Our target was a pyruvate/ketoisovalerate oxidoreductase catalytic domain-containing protein from a Nitrospirota bacterium.

Target sequence: MYEELIIAGFGGQGIIFAGKLLAHAGLKEGKEVVYFPSYGAEMRGGTANCTVIVSDSPIASPVVANPQNALMMSHPSYLKFLPRIKAKGKALINSSLVKEELFREDIEIIKIPANEIAERIGSSRIANMVALGAWVKKQG

Starting nanobody, numbered sequentially rather than by an antibody scheme: QVQLVESGGGLVQPGRSLRLSCAASGYISEGDVMAWYRQAPGKQRELVASIAYSGNTVYADSVKGRFTISRDNGKNTVYLQMNSLKPEDTAVYYCNVLLSNYWGQGTQVTVSS

Backbone model:
């Protein structure tokens, strides 16, 4: 198996932490893992992102220009990454923060109201984990 | 530095077509997404369509099935084919490198009887 995911959102949404958690889970399953976070000035209210690749085989390159899968937690990340997903790829969108209906017919789009779900289960601050959990469940 | 110049706007009757062009000068990277936005009087600027360097396209719901965005990477030009135009499509249309400060001056599209 080979899975690549970009997780993107605002810098304060715990995007880097969610990527670390997914990468750690892959390592605990004995997989080959790449984890490549984006740090710096964009973390201050711009888009933040990280790339996670999980594979049964060695990974040749950490660079993912056109990801198979994207988890988009904010409106700017939705605008930026929706057109970059490969055909037949998957997008998970946090519908709590992304209201604009944009269409791309050649990918699977999954909308989760992650902030509302997080608040219902006890903390609005865990929306990134709700979205990550939904994506993991969808993958099987 | 990137300069963007839109053209092709005009006055047309409902149901007719227009083709907008956006010529870009300067460097556009393969990671950049090109977009058409529009702004009607008294409304906020809204995304109409976007296109990745790879050719993948994204459309707003209001234009899906009627508008087609395309690009010619050799000419550094982005197009918007607008079919079945409606009065609510009346707006100034802007070309933009997505999430950047690089905007064109806009081209007016007016759809009226």
């Amino acid at each position: 198996m080979y899975e690549e995911l970009i997780i993107a959102g605002f810098g304060g949404q715990g995007i880097i932490f969610a990527g670390k958690l997914l990468a750690h889970a892959g390592l605990k399953e004995g997989k080959e893992v790449v984890y490549f976070p984006s740090y710096g000035a964009e973390m201050r209210g711009g888009t933040a992102n990280c790339t996670v690749i999980v594979s049964d085989s060695p990974i040749a390159s950490p660079v993912v220009a056109n990801p198979q899968n994207a988890l988009m937690m904010s409106h700017p990340s939705y605008l930026k990454f929706l057109p970059r997903i490969k055909a037949k790829g998957k997008a998970l969108i946090n519908s709590s923060l992304v209201k604009e209906e944009l269409f791309r017919e050649d990918i699977e789009i999954i909308k989760i109201p992650a902030n509302e779900i997080a608040e219902r289960i006890g903390s609005s601050r865990i929306a990134n984990m709700v979205a990550l959990g939904a994506w993991v469940k969808k993958q099987g | 530095q990137v300069q963007l110049v839109e053209s092709g706007g005009g006055l047309v009757q409902p149901g007719r077509s227009l083709r907008l062009s956006c010529a870009a000068s300067g460097y556009i990277s393969e990671g950049d997404v090109m977009a058409w936005y529009r702004q009607a009087p008294g409304k906020q600027r809204e995304l109409v369509a976007s296109i990745a360097y790879s050719g993948n396209t994204v459309y707003a719901d209001s234009v899906k099935g009627r508008f087609t965005i395309s690009r010619d990477n050799g000419k550094n030009t982005v197009y918007l084919q607008m079919n079945s135009l409606k009065p609510e499509d009346t707006a100034v249309y802007y070309c933009n490198v997505l999430l950047s400060n690089y905007w064109g001056q806009g081209t007016q599209v007016t759809v009226s009887s």

All the structures and binding effects here came from computation, and none was measured.

## Mutant 1: A52M and N56T

We began with two changes in the binder's CDR2, A52M and N56T. A52 rested against target P83, while N56 hydrogen-bonded to the target backbone at P83 and I85, and also to target R104. Checked in silico, the pair looked like a major downgrade.

The mutant had no reliable placement on the target, so there were no new contacts to read. Methionine may have been too long for alanine's space, but the two changes could not be separated.

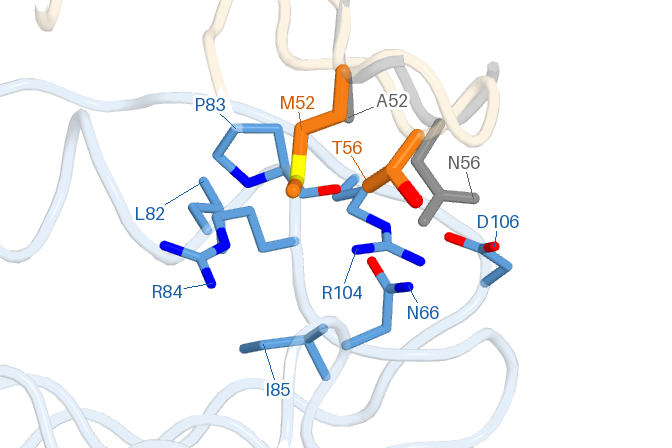
A52M and N56T laid onto the parent's pose, with old side chains gray, new ones orange and target residues, including P83, I85 and R104, blue. Each close-up shows one of several predicted models, with close polar atoms joined by dashes; the discussion ignores those that don't recur across predictions.

## Mutant 2: T57A

Still on the starting sequence, T57A trimmed a CDR2 threonine that only grazed target F103 and R104. The predicted effect on binding was essentially nil, and the change was not kept. Alanine brushed the same two residues, suggesting that threonine's hydroxyl and methyl groups had contributed little.

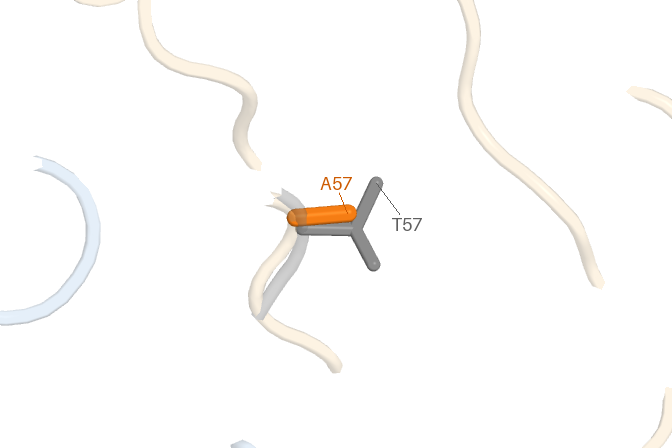
T57A, with no target residue close enough to be drawn.

## Mutant 3: G31E and S100T

Next came G31E in CDR1 and S100T in CDR3. G31 made marginal contact with target R84, and S100 had no consistent partner. This binder was predicted to grip the target more firmly, and it became the parent sequence.

E31 now lay against target R84, while T100 just reached target M43. An acidic side chain beside an arginine offered both contact surface and complementary charge, a plausible source of the gain, although neither change was tested alone.

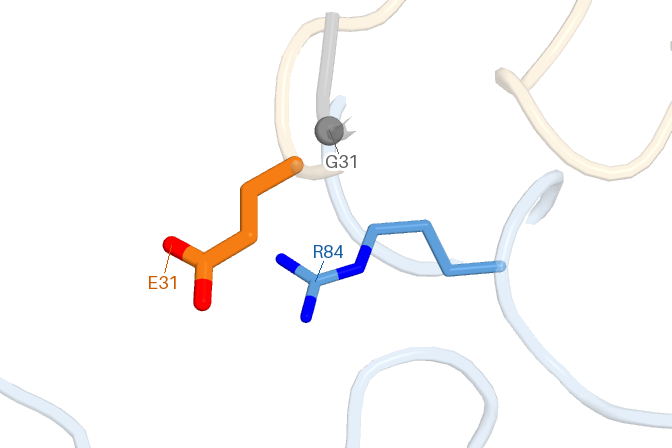
G31E beside target R84.

## Mutant 4: L99N

L99N replaced a CDR3 leucine that sat against target E42, P76 and K80. The computed verdict was a probable impairment, so leucine stayed.

Asparagine formed a hydrogen bond to the backbone of target P76 but gave up the packing. A proline ring and the hydrocarbon stem of a lysine suit a nonpolar neighbor, and one hydrogen bond apparently did not repay that loss.

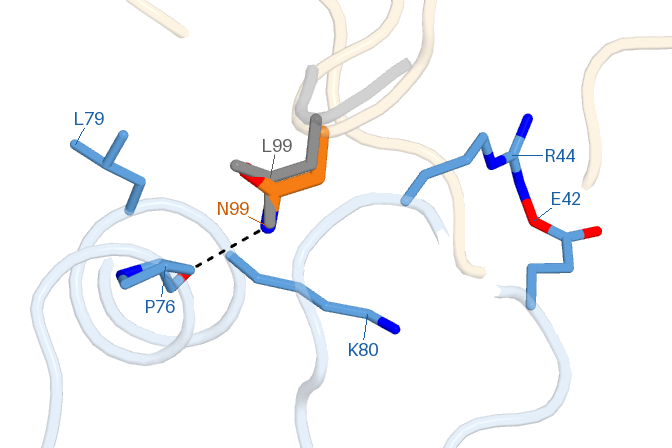
L99N among target E42, P76, L79 and K80.

## Mutant 5: S54T and T100I

S54T and T100I altered two lightly engaged positions: S54 in CDR2 skimmed target N66, and T100 in CDR3 skimmed target M43. The mutant was predicted to underperform the parent sequence by a wide margin and was dropped.

No dependable bound arrangement emerged. The faint original contacts did not explain so large a loss, and either change could have been responsible.

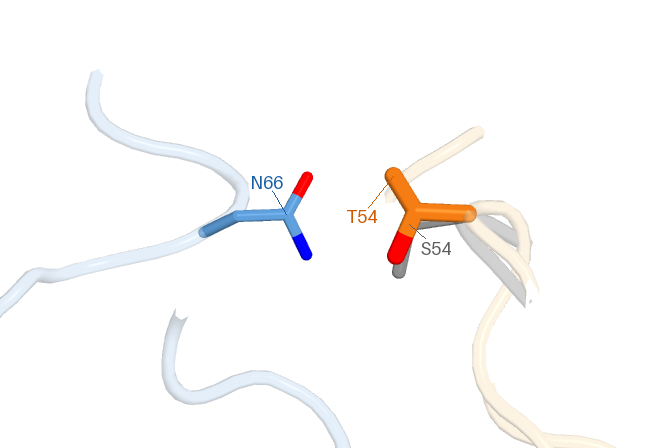
S54T beside target N66.

## Mutant 6: S54G and L99H

S54G removed the serine side chain near target N66, and L99H replaced the leucine lying on target E42, P76 and K80. Together they appeared to impair predicted binding severely, and neither was retained.

The binder's position became uncertain. Histidine is flatter and more polar than leucine, so lost packing would fit the L99N result, though added flexibility from glycine might also have mattered.

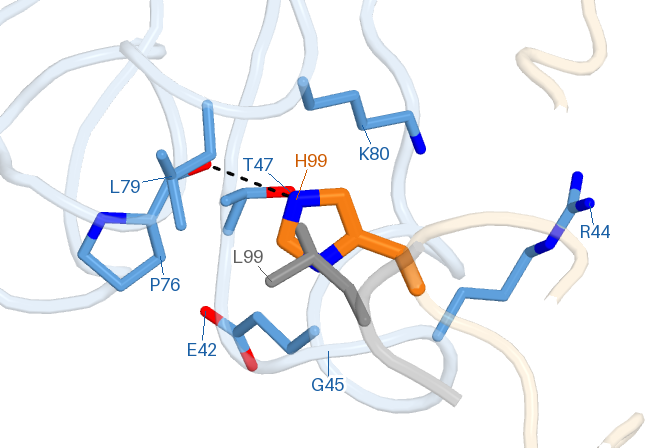
L99H with target E42, P76, L79 and K80.

## Mutant 7: V33E and L99D

V33E and L99D introduced two acids. V33 in CDR1 had nestled against target P83 and R84, and L99 against target E42, P76 and K80. In silico this looked like a steep downgrade, and the parent sequence stood.

The complex could not be modelled with confidence. Although the target offered positive charges nearby, both binder positions had been making nonpolar contacts, and stripping water from carboxylates there was probably costly.

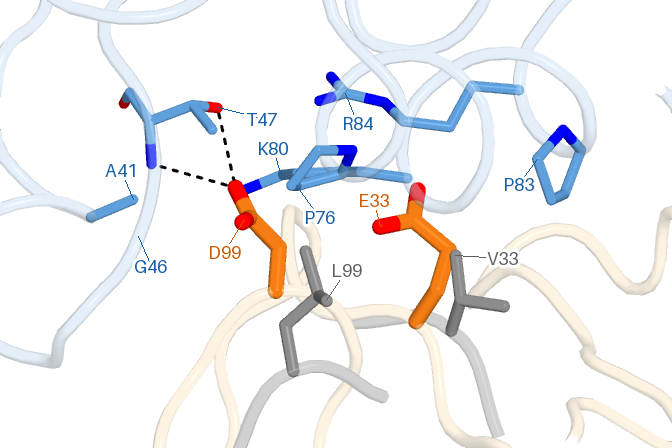
V33E and L99D with target P76, K80, P83 and R84.

## Mutant 8: V58M

V58M lengthened a CDR2 residue that contacted target L82, P83, L102 and R104. The computed difference in binding was negligible, so valine remained.

Methionine kept those partners and added target F103, while binder L47 picked up target E101. However, binder N56 lost its hydrogen bond to target R104, and binder K64 lost contact with target F103. The gains and losses seemed to cancel.

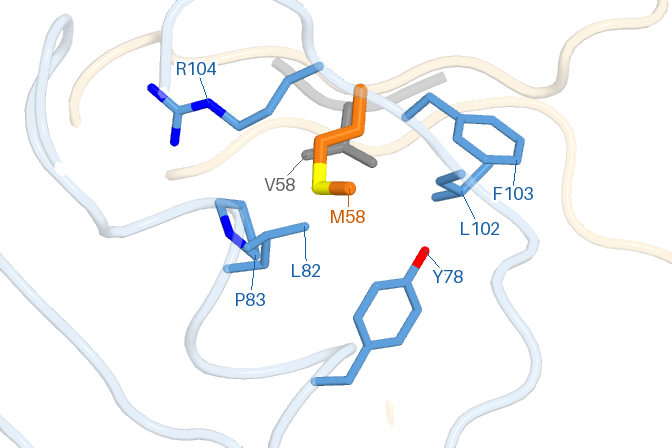
V58M among target L82, P83, L102, F103 and R104.

## Mutant 9: N56G

N56G removed the CDR2 side chain that hydrogen-bonded to target R104 and to the target backbone at P83 and I85. The resulting binder was predicted to hold on more tightly than the parent sequence, and the change was carried forward.

Glycine made only glancing contact with target P83 and R104, so the contacts at this position did not explain the gain. Perhaps glycine let the loop turn with less strain, or asparagine's hydrogen bonds had not covered the cost of shedding water.

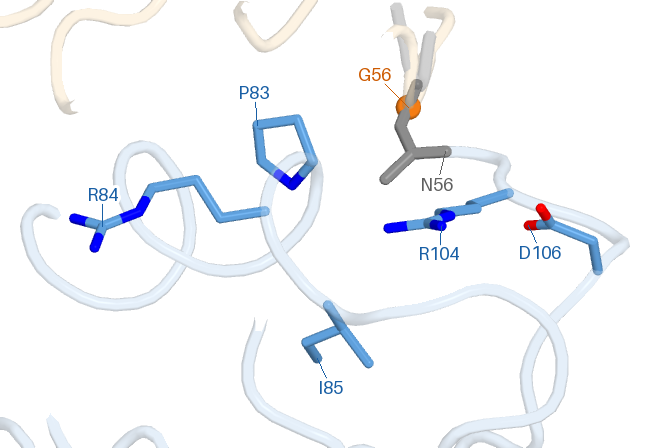
N56G near target P83, I85 and R104.

## Mutant 10: A52Y

A52Y put an aromatic ring on a CDR2 position that now touched both P83 and R84 of the target. The prediction was a probable impairment, and a large one, so alanine stayed.

No trustworthy binding geometry was found. Tyrosine most likely did not fit against this target helix, which was also consistent with the earlier mutant containing A52M.

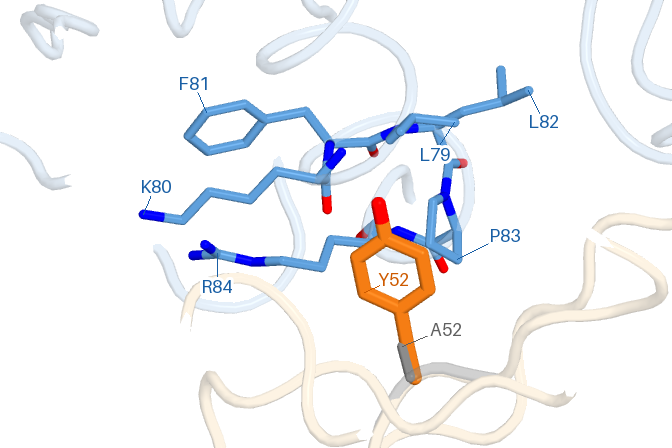
A52Y laid onto the parent's pose, beside target residues L79 through R84.

## Mutant 11: E31V

E31V exchanged the CDR1 glutamate lying against target R84 for a small, branched hydrophobe. This binder matched the parent sequence in predicted binding and was not adopted.

Valine touched target E42 and A65 as well as R84. A negative charge therefore seemed dispensable at binder position 31, where nonpolar contact could apparently serve equally well.

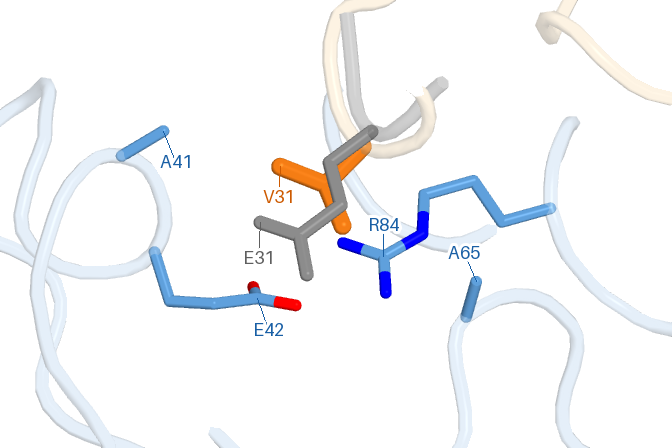
E31V with target A41, E42, A65 and R84.

## Mutant 12: S54H and G56W

S54H and G56W enlarged two CDR2 residues. By now S54 hydrogen-bonded to target N66, while G56 scarcely met target P83 and R104. The pair appeared to weaken modelled binding and was set aside.

Histidine kept the hydrogen bond, and tryptophan spread across target N66, R84, I85, K86 and R104. Yet binder A52 lost its contact with target R84. The added bulk may have disturbed the loop's seating on the helix despite touching more surface.

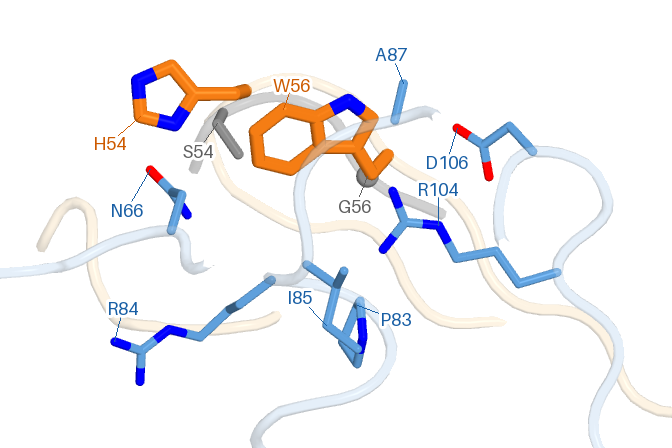
S54H and G56W with target N66, R84, I85 and R104.

## Mutant 13: V33Y and L99F

V33Y and L99F swapped aliphatic side chains for aromatic ones, where V33 had met target P83 and R84, and L99 target P76 and K80. The computational check pointed to a much poorer binder, and both changes were discarded.

The mutant found no convincing position on the target. Rigid rings may have crowded one or both sites, but the blame could not be divided.

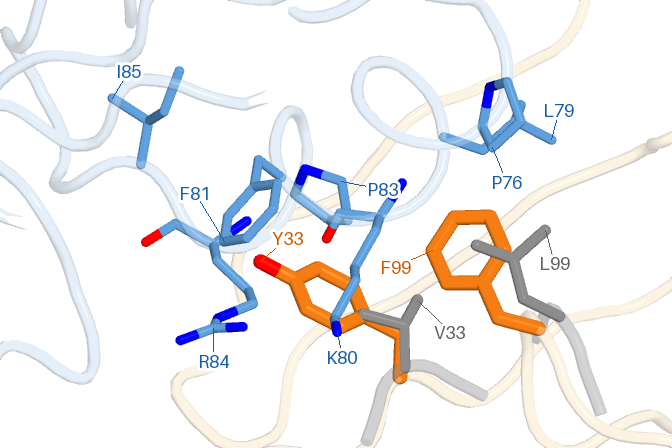
V33Y and L99F laid onto the parent's pose, near target P76, K80, P83 and R84.

## Mutant 14: E31P and G56S

E31P replaced the glutamate resting on target R84, and G56S added a small side chain at the fringe of target P83 and R104. The predicted effect was a sharp decrease in binding, leaving the parent sequence in place.

The modelled complex was too uncertain to interpret. Proline restricts the backbone, as does giving up a glycine, so either CDR1 or CDR2 might have lost a useful shape.

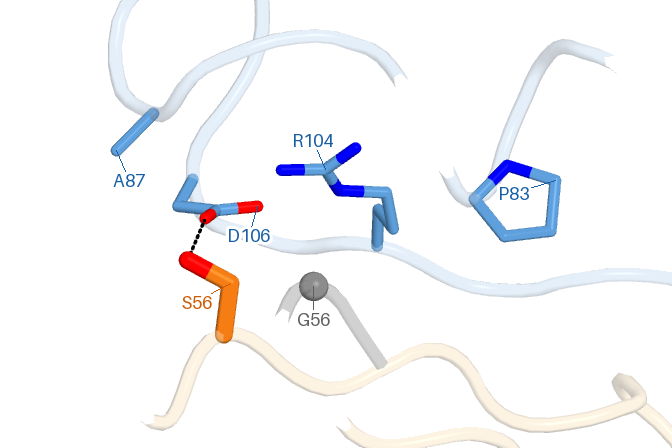
G56S near target P83, A87, R104 and D106.

## Mutant 15: T57A and L98V

T57A returned, this time with L98V in CDR3. T57 lightly brushed target F103 and R104, and L98 leaned on target L79. Together they yielded a binder expected to grip more firmly, and it became the parent sequence.

Both new residues kept the same partners, so the contacts offered no clear explanation. Because T57A alone had been neutral, L98V was the likelier contributor, perhaps through a neater fit against target L79. That earlier test, however, had used a different parent.

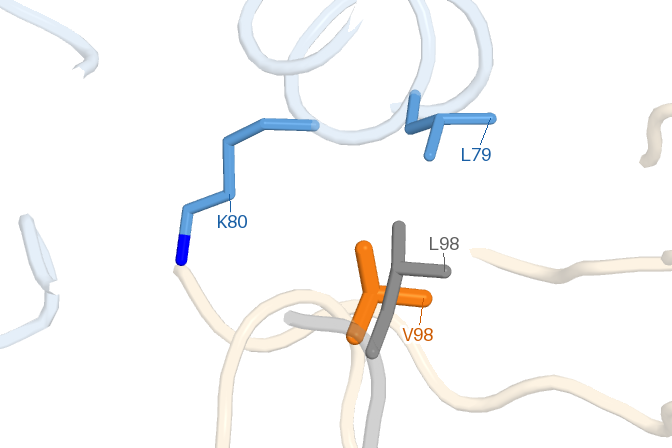
L98V beside target L79 and K80.

## Mutant 16: I51T and N101S

I51T altered a CDR2 residue in slight contact with target P83, and N101S a CDR3 residue with no lasting target contact. The predicted result was a probable wash, and neither change was kept.

T51 still only grazed target P83, and S101 just reached target R44. Both positions seemed too peripheral for these changes to matter.

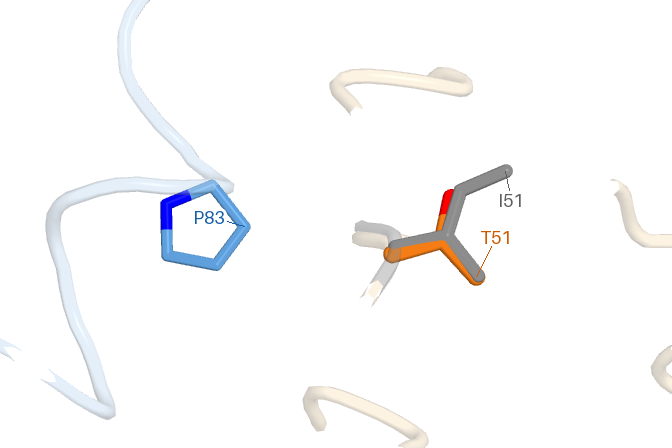
I51T near target P83.

## The resulting design

The best design overall was mutant 15, which carried G31E, N56G, T57A, L98V and S100T. Its predicted binding was far better than that of the starting nanobody, although confidence in the modelled interface was only moderate.

Final sequence: QVQLVESGGGLVQPGRSLRLSCAASGYISEEDVMAWYRQAPGKQRELVASIAYSGGAVYADSVKGRFTISRDNGKNTVYLQMNSLKPEDTAVYYCNVVLTNYWGQGTQVTVSS

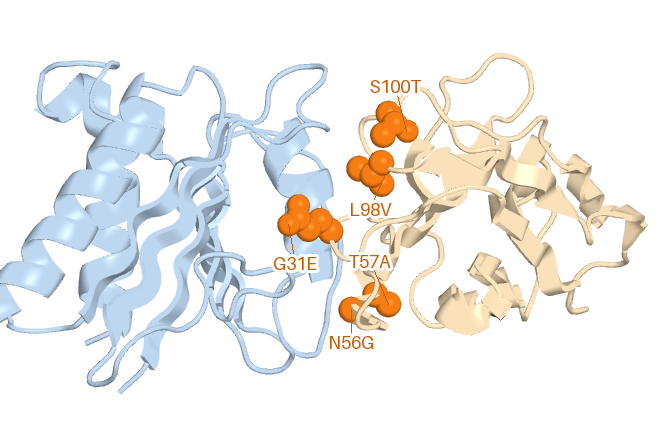
The whole final complex, with the target pale blue, the binder pale orange and side chains that differ from the start shown as orange spheres.

So what did this target want? The predictions favored compact, nonpolar side chains along its helical surface from P76 to R84. Binder V33 and A52 covered target P83 and R84, binder V98 met target L79, and binder L99 lay on target P76 and K80.

The neighboring target loop supplied another foothold. Binder V58, where methionine was also tolerated, bridged target L82 and P83 to L102 and R104, and binder L47 touched target L102. Binder Y59 made a backbone-to-backbone hydrogen bond with target F103, against which binder D61 and K64 also rested.

Around these patches, binder D32 formed a salt bridge with target K80, and binder S54 hydrogen-bonded to target N66. The predictions favored glycine at binder position 56 and accepted either glutamate or valine at 31, where the acid touched target A65 and R84 but also sat near the like charge of target E42.

They argued against bulk at binder position 52 and against trading the leucine at 99 for a polar residue. Less directly, since the evidence came from paired changes, they also discouraged acids or aromatic rings at 33 and 99, proline at 31, and replacing S54 or G56. Overall, the predictions favored a close fit of modest side chains over extra bulk or extra hydrogen bonds.